The starting design is a 64-residue minibinder modelled against 3-dehydroquinate dehydratase from Actinomycetes.

Target sequence: MSLARFRTPEANQWRIGVIDGPNMPNLGHRSEAIYGPIKSLADLQRLVAELADEIGVAVTPFASNHEGEILDFIHRTALEVDGYVINPAGLTTYGEATRHALDDTGKPVVECHFANTARHFAGVTPPYLAQQSRFTYTATGLVMGLRQYSYLGALLALTLALDDADFLAGGARRH

Starting design: DPNMLGELRMKNRNGDVVLTIRVYPAEKGRTRVEVETPFKTYTYEAEDDFELFLLFRYALMNYL

The binder's first strand pairs with the target's backbone from Thr140 to Met144, and the following loop reaches target Phe167 to Gly170. The binder's helix lies against target Leu146, the helix bearing Tyr149, Leu156 and Ala157, and the N-terminal Leu3 and Phe6.

All structures and outcomes here are model predictions, untested by experiment. Each step edits the working design, the best binder up to that point.

## Step 1: positions 12 and 60

Problem: Will serine in place of Asn12 and methionine in place of Leu60 let the binder engage the target more strongly?

Solution: No, it is predicted to engage less strongly, and the edits are dropped. In the loop, Asn12 rests against target Phe167 and Gly170 and hydrogen-bonds to the Gly170 backbone. The shorter serine only grazes Phe167. In the helix, methionine keeps leucine's contacts with target Leu156 and Ala157. The lost loop contacts are a possible cause, though either edit could contribute.

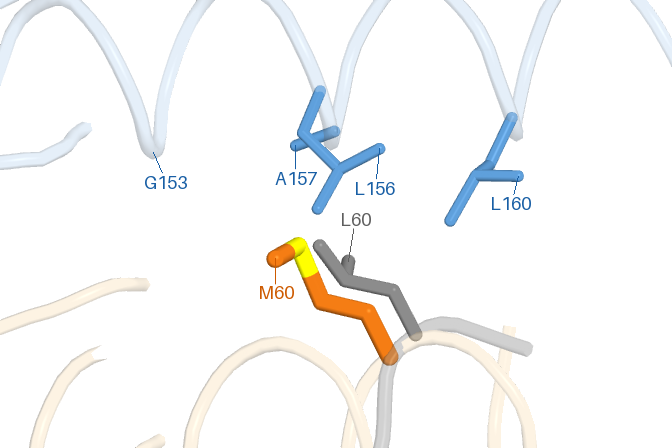
Methionine in place of Leu60 near target Leu156 and Ala157, with the old side chain gray, the new one orange and target residues blue. Each close-up shows one of several predicted models, with close polar atoms joined by dashes; the discussion ignores those that don't recur across predictions.

## Step 2: positions 10 and 53

Problem: Could phenylalanine in place of Met10 and leucine in place of Phe53 give the binder a tighter hold?

Solution: No, the predicted hold is far looser, so neither is kept. The variant has no reliable placement on the target. In the working design, Met10 reaches from the first strand to target Val110, Ala157 and Phe167, while helical Phe53 meets target Leu3 and Leu152. A rigid ring may not fit where flexible methionine does, and leucine offers less surface than phenylalanine.

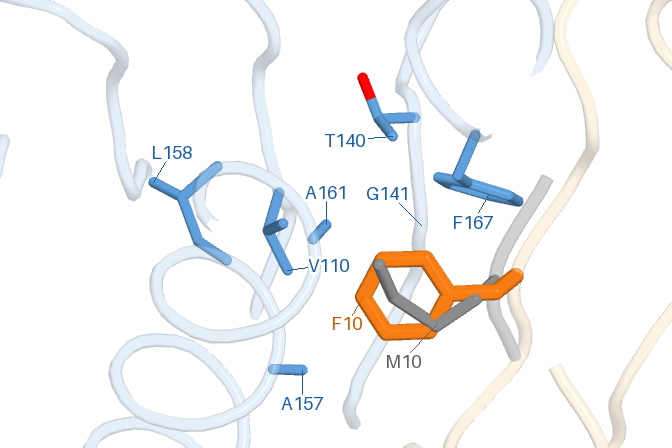
Phenylalanine in place of Met10, among target Val110, Ala157 and Phe167.

## Step 3: positions 9 and 60

Problem: I need a binder predicted to be at least as good as the working design. Do lysine in place of Arg9 and tyrosine in place of Leu60 clear that bar?

Solution: No, the variant falls far short and is set aside. Its position on the target is uncertain. Arg9 bonds to target Leu142 through its backbone, which lysine could also do. Suspicion therefore leans toward the bulky tyrosine, which may crowd the surface that Leu60 covers at target Leu156 and Ala157.

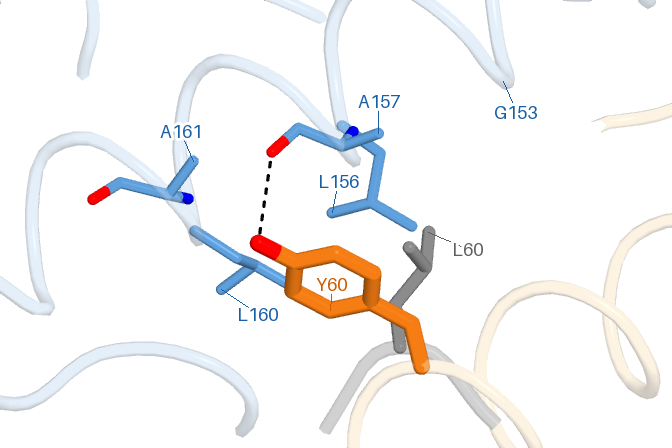
Tyrosine in place of Leu60, beside target Leu156, Ala157 and Leu160.

## Step 4: positions 10 and 13

Problem: With serine in place of Met10 and glycine in place of Arg13, is predicted affinity enhanced?

Solution: No, it is greatly diminished, and the working design stands. No dependable bound arrangement emerges. Serine is too small and polar to replace methionine's nonpolar contacts. Glycine removes the loop side chain that lies along target Leu168, a residue Arg13 also hydrogen-bonds to. Either loss could unsettle the interface.

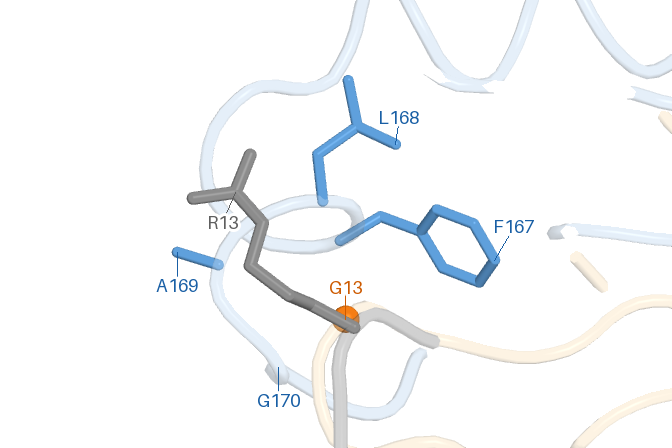
Glycine in place of Arg13, near target Phe167 to Gly170.

## Step 5: positions 7 and 23

Problem: Will methionine in place of Glu7 and threonine in place of Val23 let the binder engage more strongly?

Solution: Yes, stronger engagement is predicted, and both edits enter the working design. Met7 keeps glutamate's backbone pairing and contact with target Met144 and adds target Leu142, nonpolar neighbors that plausibly suit an uncharged chain. On the second strand, Thr23 only skims target Leu146, which valine sits against. Elsewhere, binder Leu54 gains target Leu3, and binder Arg57 gains a hydrogen bond to the target's Ala4 backbone and a salt bridge with its Glu54. The edits' separate contributions are unknown.

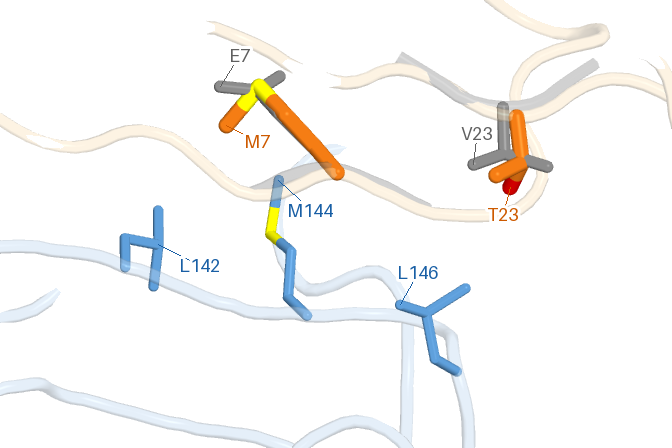
Methionine in place of Glu7 and threonine in place of Val23, with target Leu142, Met144 and Leu146.

## Step 6: positions 11 and 12

Problem: Could histidine in place of Lys11 and threonine in place of Asn12 tighten the hold?

Solution: No, the modelled hold is much looser, and both are discarded. At the strand's end, Lys11 hydrogen-bonds to the backbones of target Thr136, Tyr137 and Ala139. Histidine keeps only the main-chain pairing with target Thr140, probably because it lacks lysine's reach and its amino group with several hydrogens to donate. Thr12 still touches target Gly170 but gives up Phe167, and binder Met10 loses target Val110.

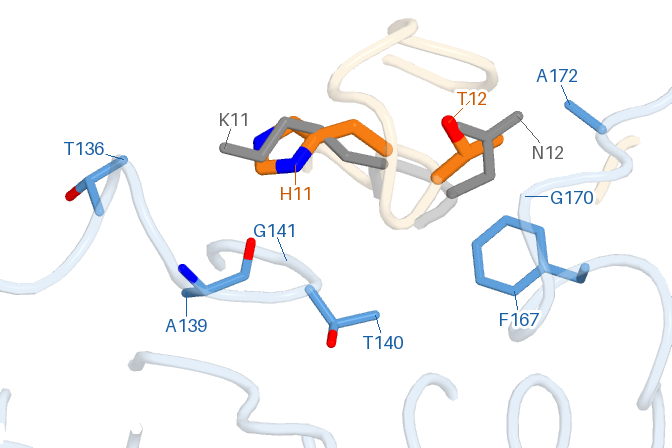
Histidine in place of Lys11 and threonine in place of Asn12, near target Thr136, Ala139, Phe167 and Gly170.

## Step 7: positions 9 and 60

Problem: Do serine in place of Arg9 and isoleucine in place of Leu60 at least match the working design's predicted binding?

Solution: No, they miss by a wide margin and are not kept. Ser9 still pairs with target Leu142, and Ile60 still meets target Leu156 and Ala157, so the edited residues' contacts do not explain the drop. The losses appear elsewhere: binder Met10 leaves target Phe167, and binder Asn12 and Asn14 lose contacts with target Gly170.

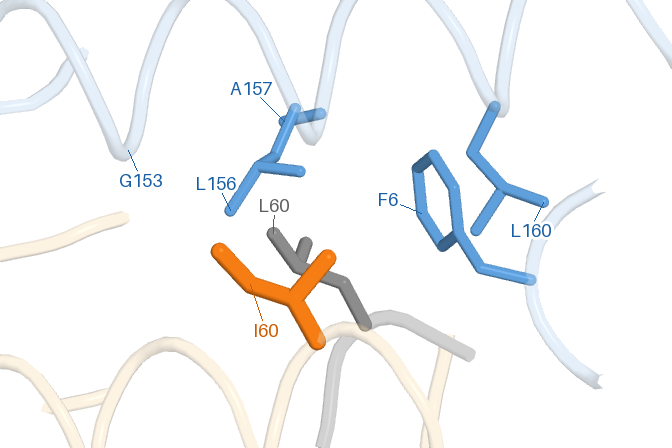
Isoleucine in place of Leu60, beside target Gly153, Leu156 and Ala157.

## Step 8: positions 53 and 63

Problem: Does the variant with isoleucine in place of Phe53 and glutamate in place of Tyr63 show enhanced predicted affinity?

Solution: No, it is diminished, so nothing changes. Phe53 now spans target Leu51, Tyr149, Leu152 and Leu156, whereas the smaller isoleucine reaches only Tyr149. Binder Arg57 also loses its bonds to target Ala4 and Glu54. Neither residue at helix position 63 has a lasting target contact, making the missing ring at 53 the likelier cause.

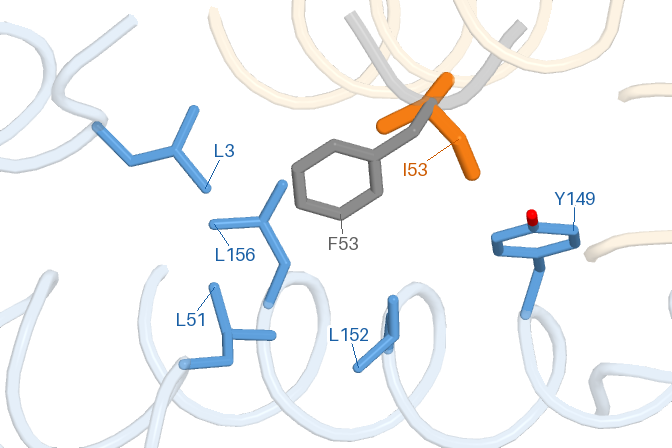
Isoleucine in place of Phe53, among target Leu51, Tyr149, Leu152 and Leu156.

## Step 9: positions 13 and 60

Problem: Will phenylalanine in place of Arg13 and asparagine in place of Leu60 strengthen engagement?

Solution: No, engagement is predicted to be far weaker, and the pair is dropped. The variant cannot be placed with confidence. Arg13 lies along target Leu168 and Ala169 and bonds to the Leu168 backbone, and phenylalanine's ring offers no comparable hydrogen bond. Asparagine brings a polar amide to the nonpolar site at target Leu156 and Ala157. Both are plausible liabilities.

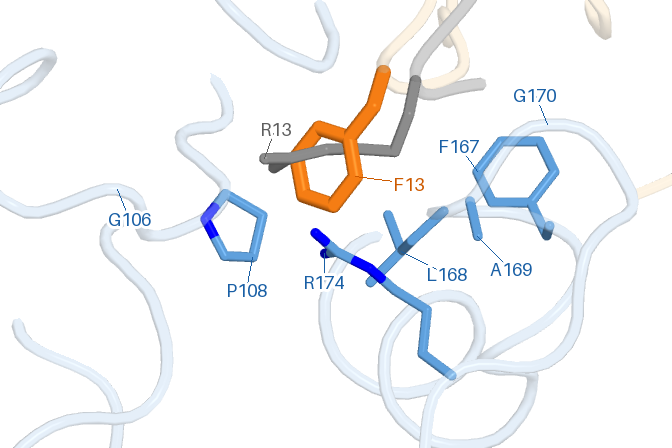
Phenylalanine in place of Arg13, near target Leu168 and Ala169.

## Step 10: positions 61 and 64

Problem: Could leucine in place of Met61 and alanine in place of Leu64 give a tighter hold?

Solution: No, a much looser hold is expected, and neither edit stays. Near the helix's end, Leu61 trades methionine's contact with target Phe6 for Leu160. The terminal Leu64 covers target Leu160 and Phe167 and bonds through its backbone to target Arg173, while alanine merely brushes the last two. Binder Phe53 also loses target Leu51 and Leu156. Thinner nonpolar coverage probably accounts for the decline.

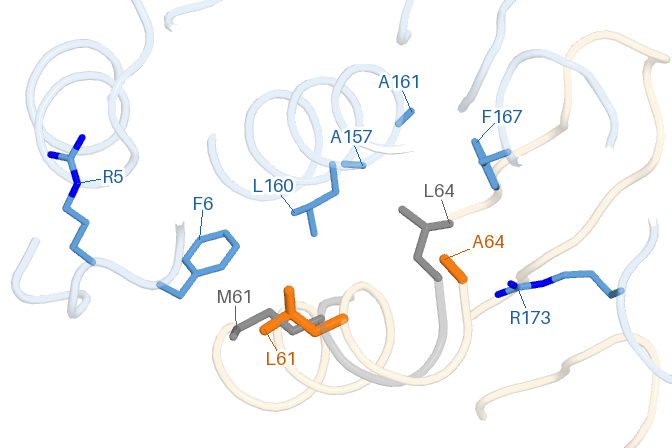
Leucine in place of Met61 and alanine in place of Leu64, with target Phe6, Leu160, Phe167 and Arg173.

## Step 11: positions 10 and 13

Problem: I need predicted binding no worse than the working design's. Do glutamine in place of Met10 and tyrosine in place of Arg13 deliver it?

Solution: No, they fall far short and are left out. The prediction settles on no trustworthy complex. Glutamine is about methionine's length but polar, a likely mismatch for target Val110, Ala157 and Phe167. Tyrosine may be unable to copy arginine's bond to target Leu168. Every edit at 13 has come with one at 10 or 60, so arginine's own importance remains uncertain.

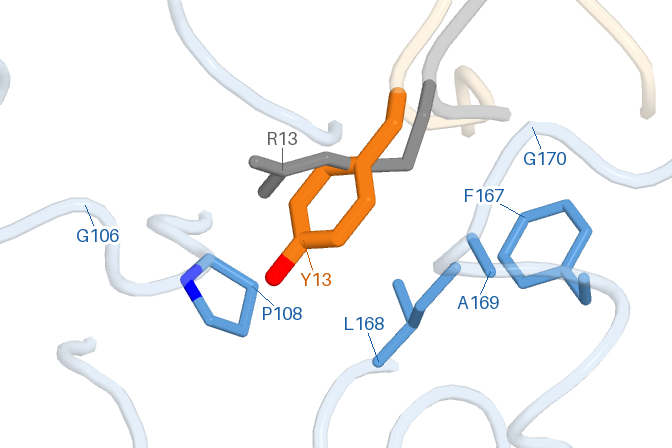
Tyrosine in place of Arg13, near target Phe167, Leu168 and Ala169.

## Step 12: positions 54 and 57

Problem: With glutamate in place of Leu54 and lysine in place of Arg57, is predicted affinity enhanced?

Solution: No, it is comparable, and the working design is retained. In the helix, binder Glu54 gives up leucine's contact with target Leu3 and just grazes target Met1. Lys57 keeps target Leu3 and Leu156 but loses Phe6, the Ala4 hydrogen bond and the salt bridge to target Glu54. These lost contacts appear dispensable, at least in this combination.

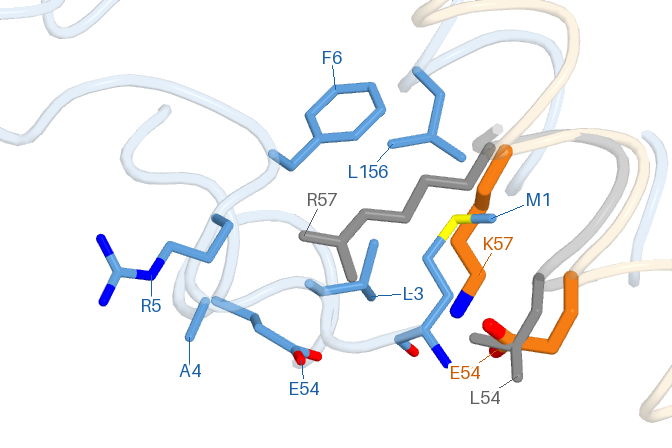
Glutamate in place of Leu54 and lysine in place of Arg57, with target Leu3, Phe6, Glu54 and Leu156.

## Step 13: positions 14 and 56

Problem: Will arginine in place of Asn14 and methionine in place of Phe56 let the binder engage more strongly?

Solution: Yes, it is modelled as engaging more strongly, and both edits are carried forward. In the loop, Arg14 forfeits asparagine's hydrogen bond to target Gly170 and finds no consistent partner. In the helix, Met56 keeps phenylalanine's contact with target Leu146 and adds Tyr149 and Gly153. A flexible nonpolar chain may settle closer over the surface glycine leaves open, although this edit is never tried alone.

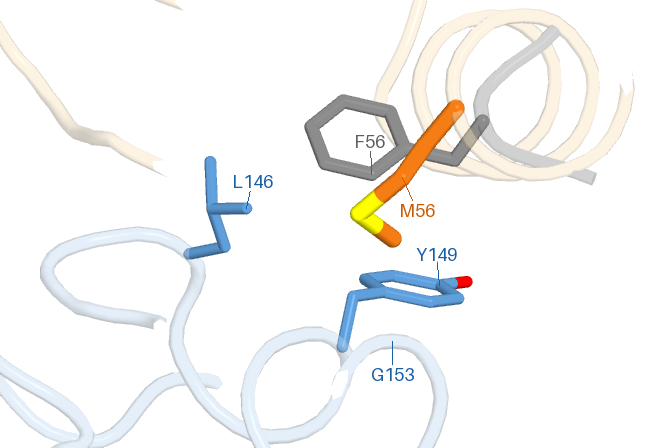
Methionine in place of Phe56, with target Leu146, Tyr149 and Gly153.

## Step 14: positions 52 and 56

Problem: Could tyrosine in place of Leu52 and arginine in place of Met56 tighten the hold?

Solution: No, the computed hold is far looser, and both are rejected. No convincing binding position is found. Helical Leu52 only skims target Leu146, and a larger ring might crowd that spot. Arginine would put a charge into the largely nonpolar site that Met56 occupies by target Leu146, Tyr149 and Gly153, which is probably costly.

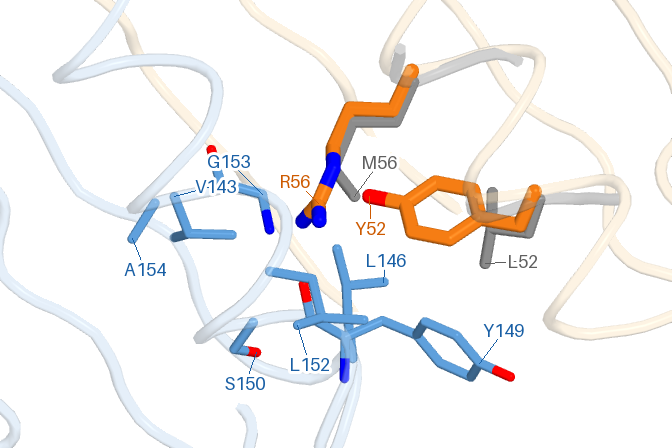
Tyrosine in place of Leu52 and arginine in place of Met56, overlaid on the earlier design's pose near target Leu146, Tyr149 and Gly153.

## Step 15: positions 57 and 60

Problem: Do glutamine in place of Arg57 and methionine in place of Leu60 at least equal the working design's predicted binding?

Solution: No, they fall well below it and are dropped. Gln57 keeps target Leu3, Phe6 and Leu156 but loses the Ala4 hydrogen bond, as lysine does without a penalty in step 12. Met60 keeps target Leu156 and Ala157, while binder Met56 slips off target Gly153. These small changes do not readily explain so large a decline.

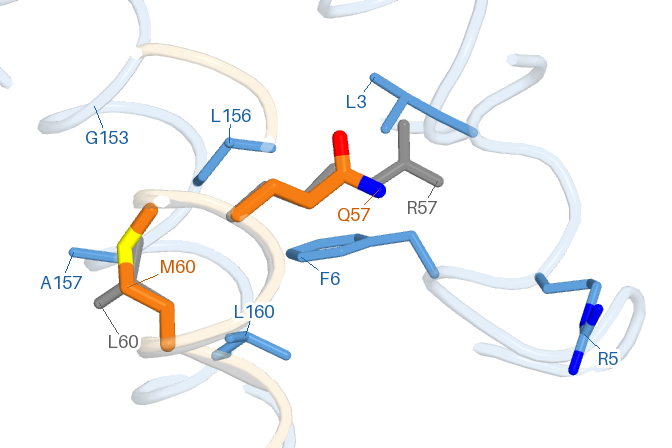
Glutamine in place of Arg57 and methionine in place of Leu60, near target Phe6, Leu156 and Ala157.

## Step 16: positions 5 and 23

Problem: Does the variant with glutamate in place of Leu5 and phenylalanine in place of Thr23 show enhanced predicted affinity?

Solution: Yes, it is enhanced, and this becomes the working design. Phe23 turns threonine's glancing touch on target Leu146 into firm contact, as suits a large nonpolar side chain. On the first strand, Glu5, like leucine, only brushes target Asn116, Arg119 and Gly145, and now Met144 too. Its charge may complement Arg119, but no salt bridge appears. Binder Arg13 also regains its bond to target Leu168. Either edit could be responsible.

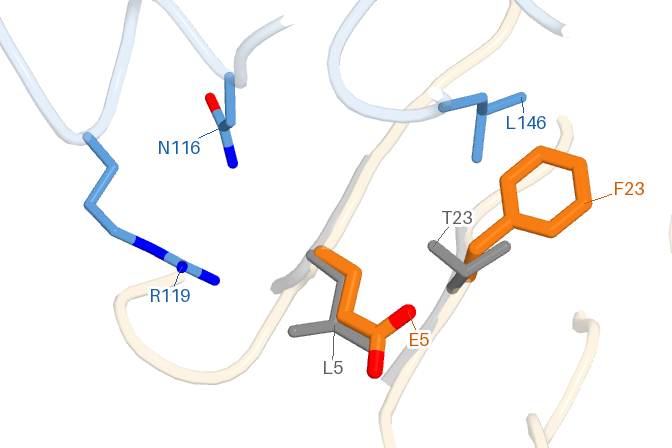
Glutamate in place of Leu5 and phenylalanine in place of Thr23, with target Asn116, Arg119 and Leu146.

## Step 17: positions 23 and 57

Problem: Will valine in place of Phe23 and glutamine in place of Arg57 strengthen engagement?

Solution: No, weaker engagement is predicted, and neither is adopted. Valine still meets target Leu146, with less surface to offer. Gln57 keeps target Phe6 and Leu156 but lacks the Ala4 bond. Binder Phe53 loses target Leu51, and binder Met56 loses target Tyr149. Both variants with glutamine at 57 decline while the lysine variant holds level, hinting that a long, positive side chain helps.

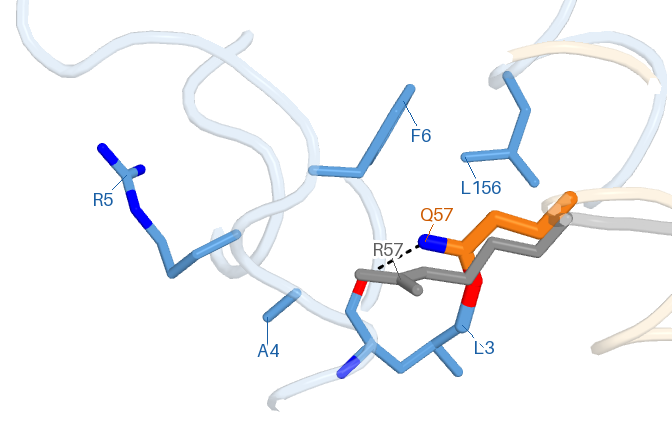
Glutamine in place of Arg57, near target Ala4, Phe6 and Leu156.

## The resulting design

The best design overall comes from step 16, carrying Glu5, Met7, Arg14, Phe23 and Met56. It is predicted to bind far better than the start, with a confidently modelled interface.

Final design: DPNMEGMLRMKNRRGDVVLTIRFYPAEKGRTRVEVETPFKTYTYEAEDDFELFLLMRYALMNYL

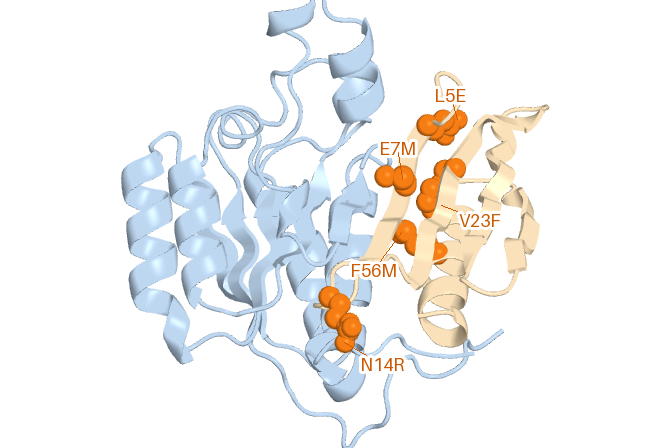
The final complex, with the target pale blue, the binder pale orange and side chains that differ from the start as orange spheres.

## What the target wants

Because the edits come in pairs, preferences at single positions are inferences. The predictions favor a binder strand paired with target Thr140 to Met144. Along it, they favor methionine at 7 over target Leu142 and Met144, methionine at 10 against target Val110 and Ala157, and lysine at 11 to reach the backbones of target Thr136, Tyr137 and Ala139. Binder Asn12 and Arg13 then hold the target's Phe167 to Gly170 stretch.

The rest of the interface is largely nonpolar. The predictions favor phenylalanine at 23 on target Leu146, phenylalanine at 53 across target Leu51, Tyr149, Leu152 and Leu156, and methionine at 56 over target Gly153. They also favor leucine at 60 on target Leu156 and Ala157, with Met61 by target Phe6 and Leu64 on target Leu160 and Phe167. Position 57 accepts arginine or lysine.

The predictions disfavor polar or aromatic residues at 10, arginine at 56, glutamine at 57 and smaller side chains at 53 or 64. Every variant that replaces Leu60 fares worse, even when its replacement is as similar as isoleucine or methionine.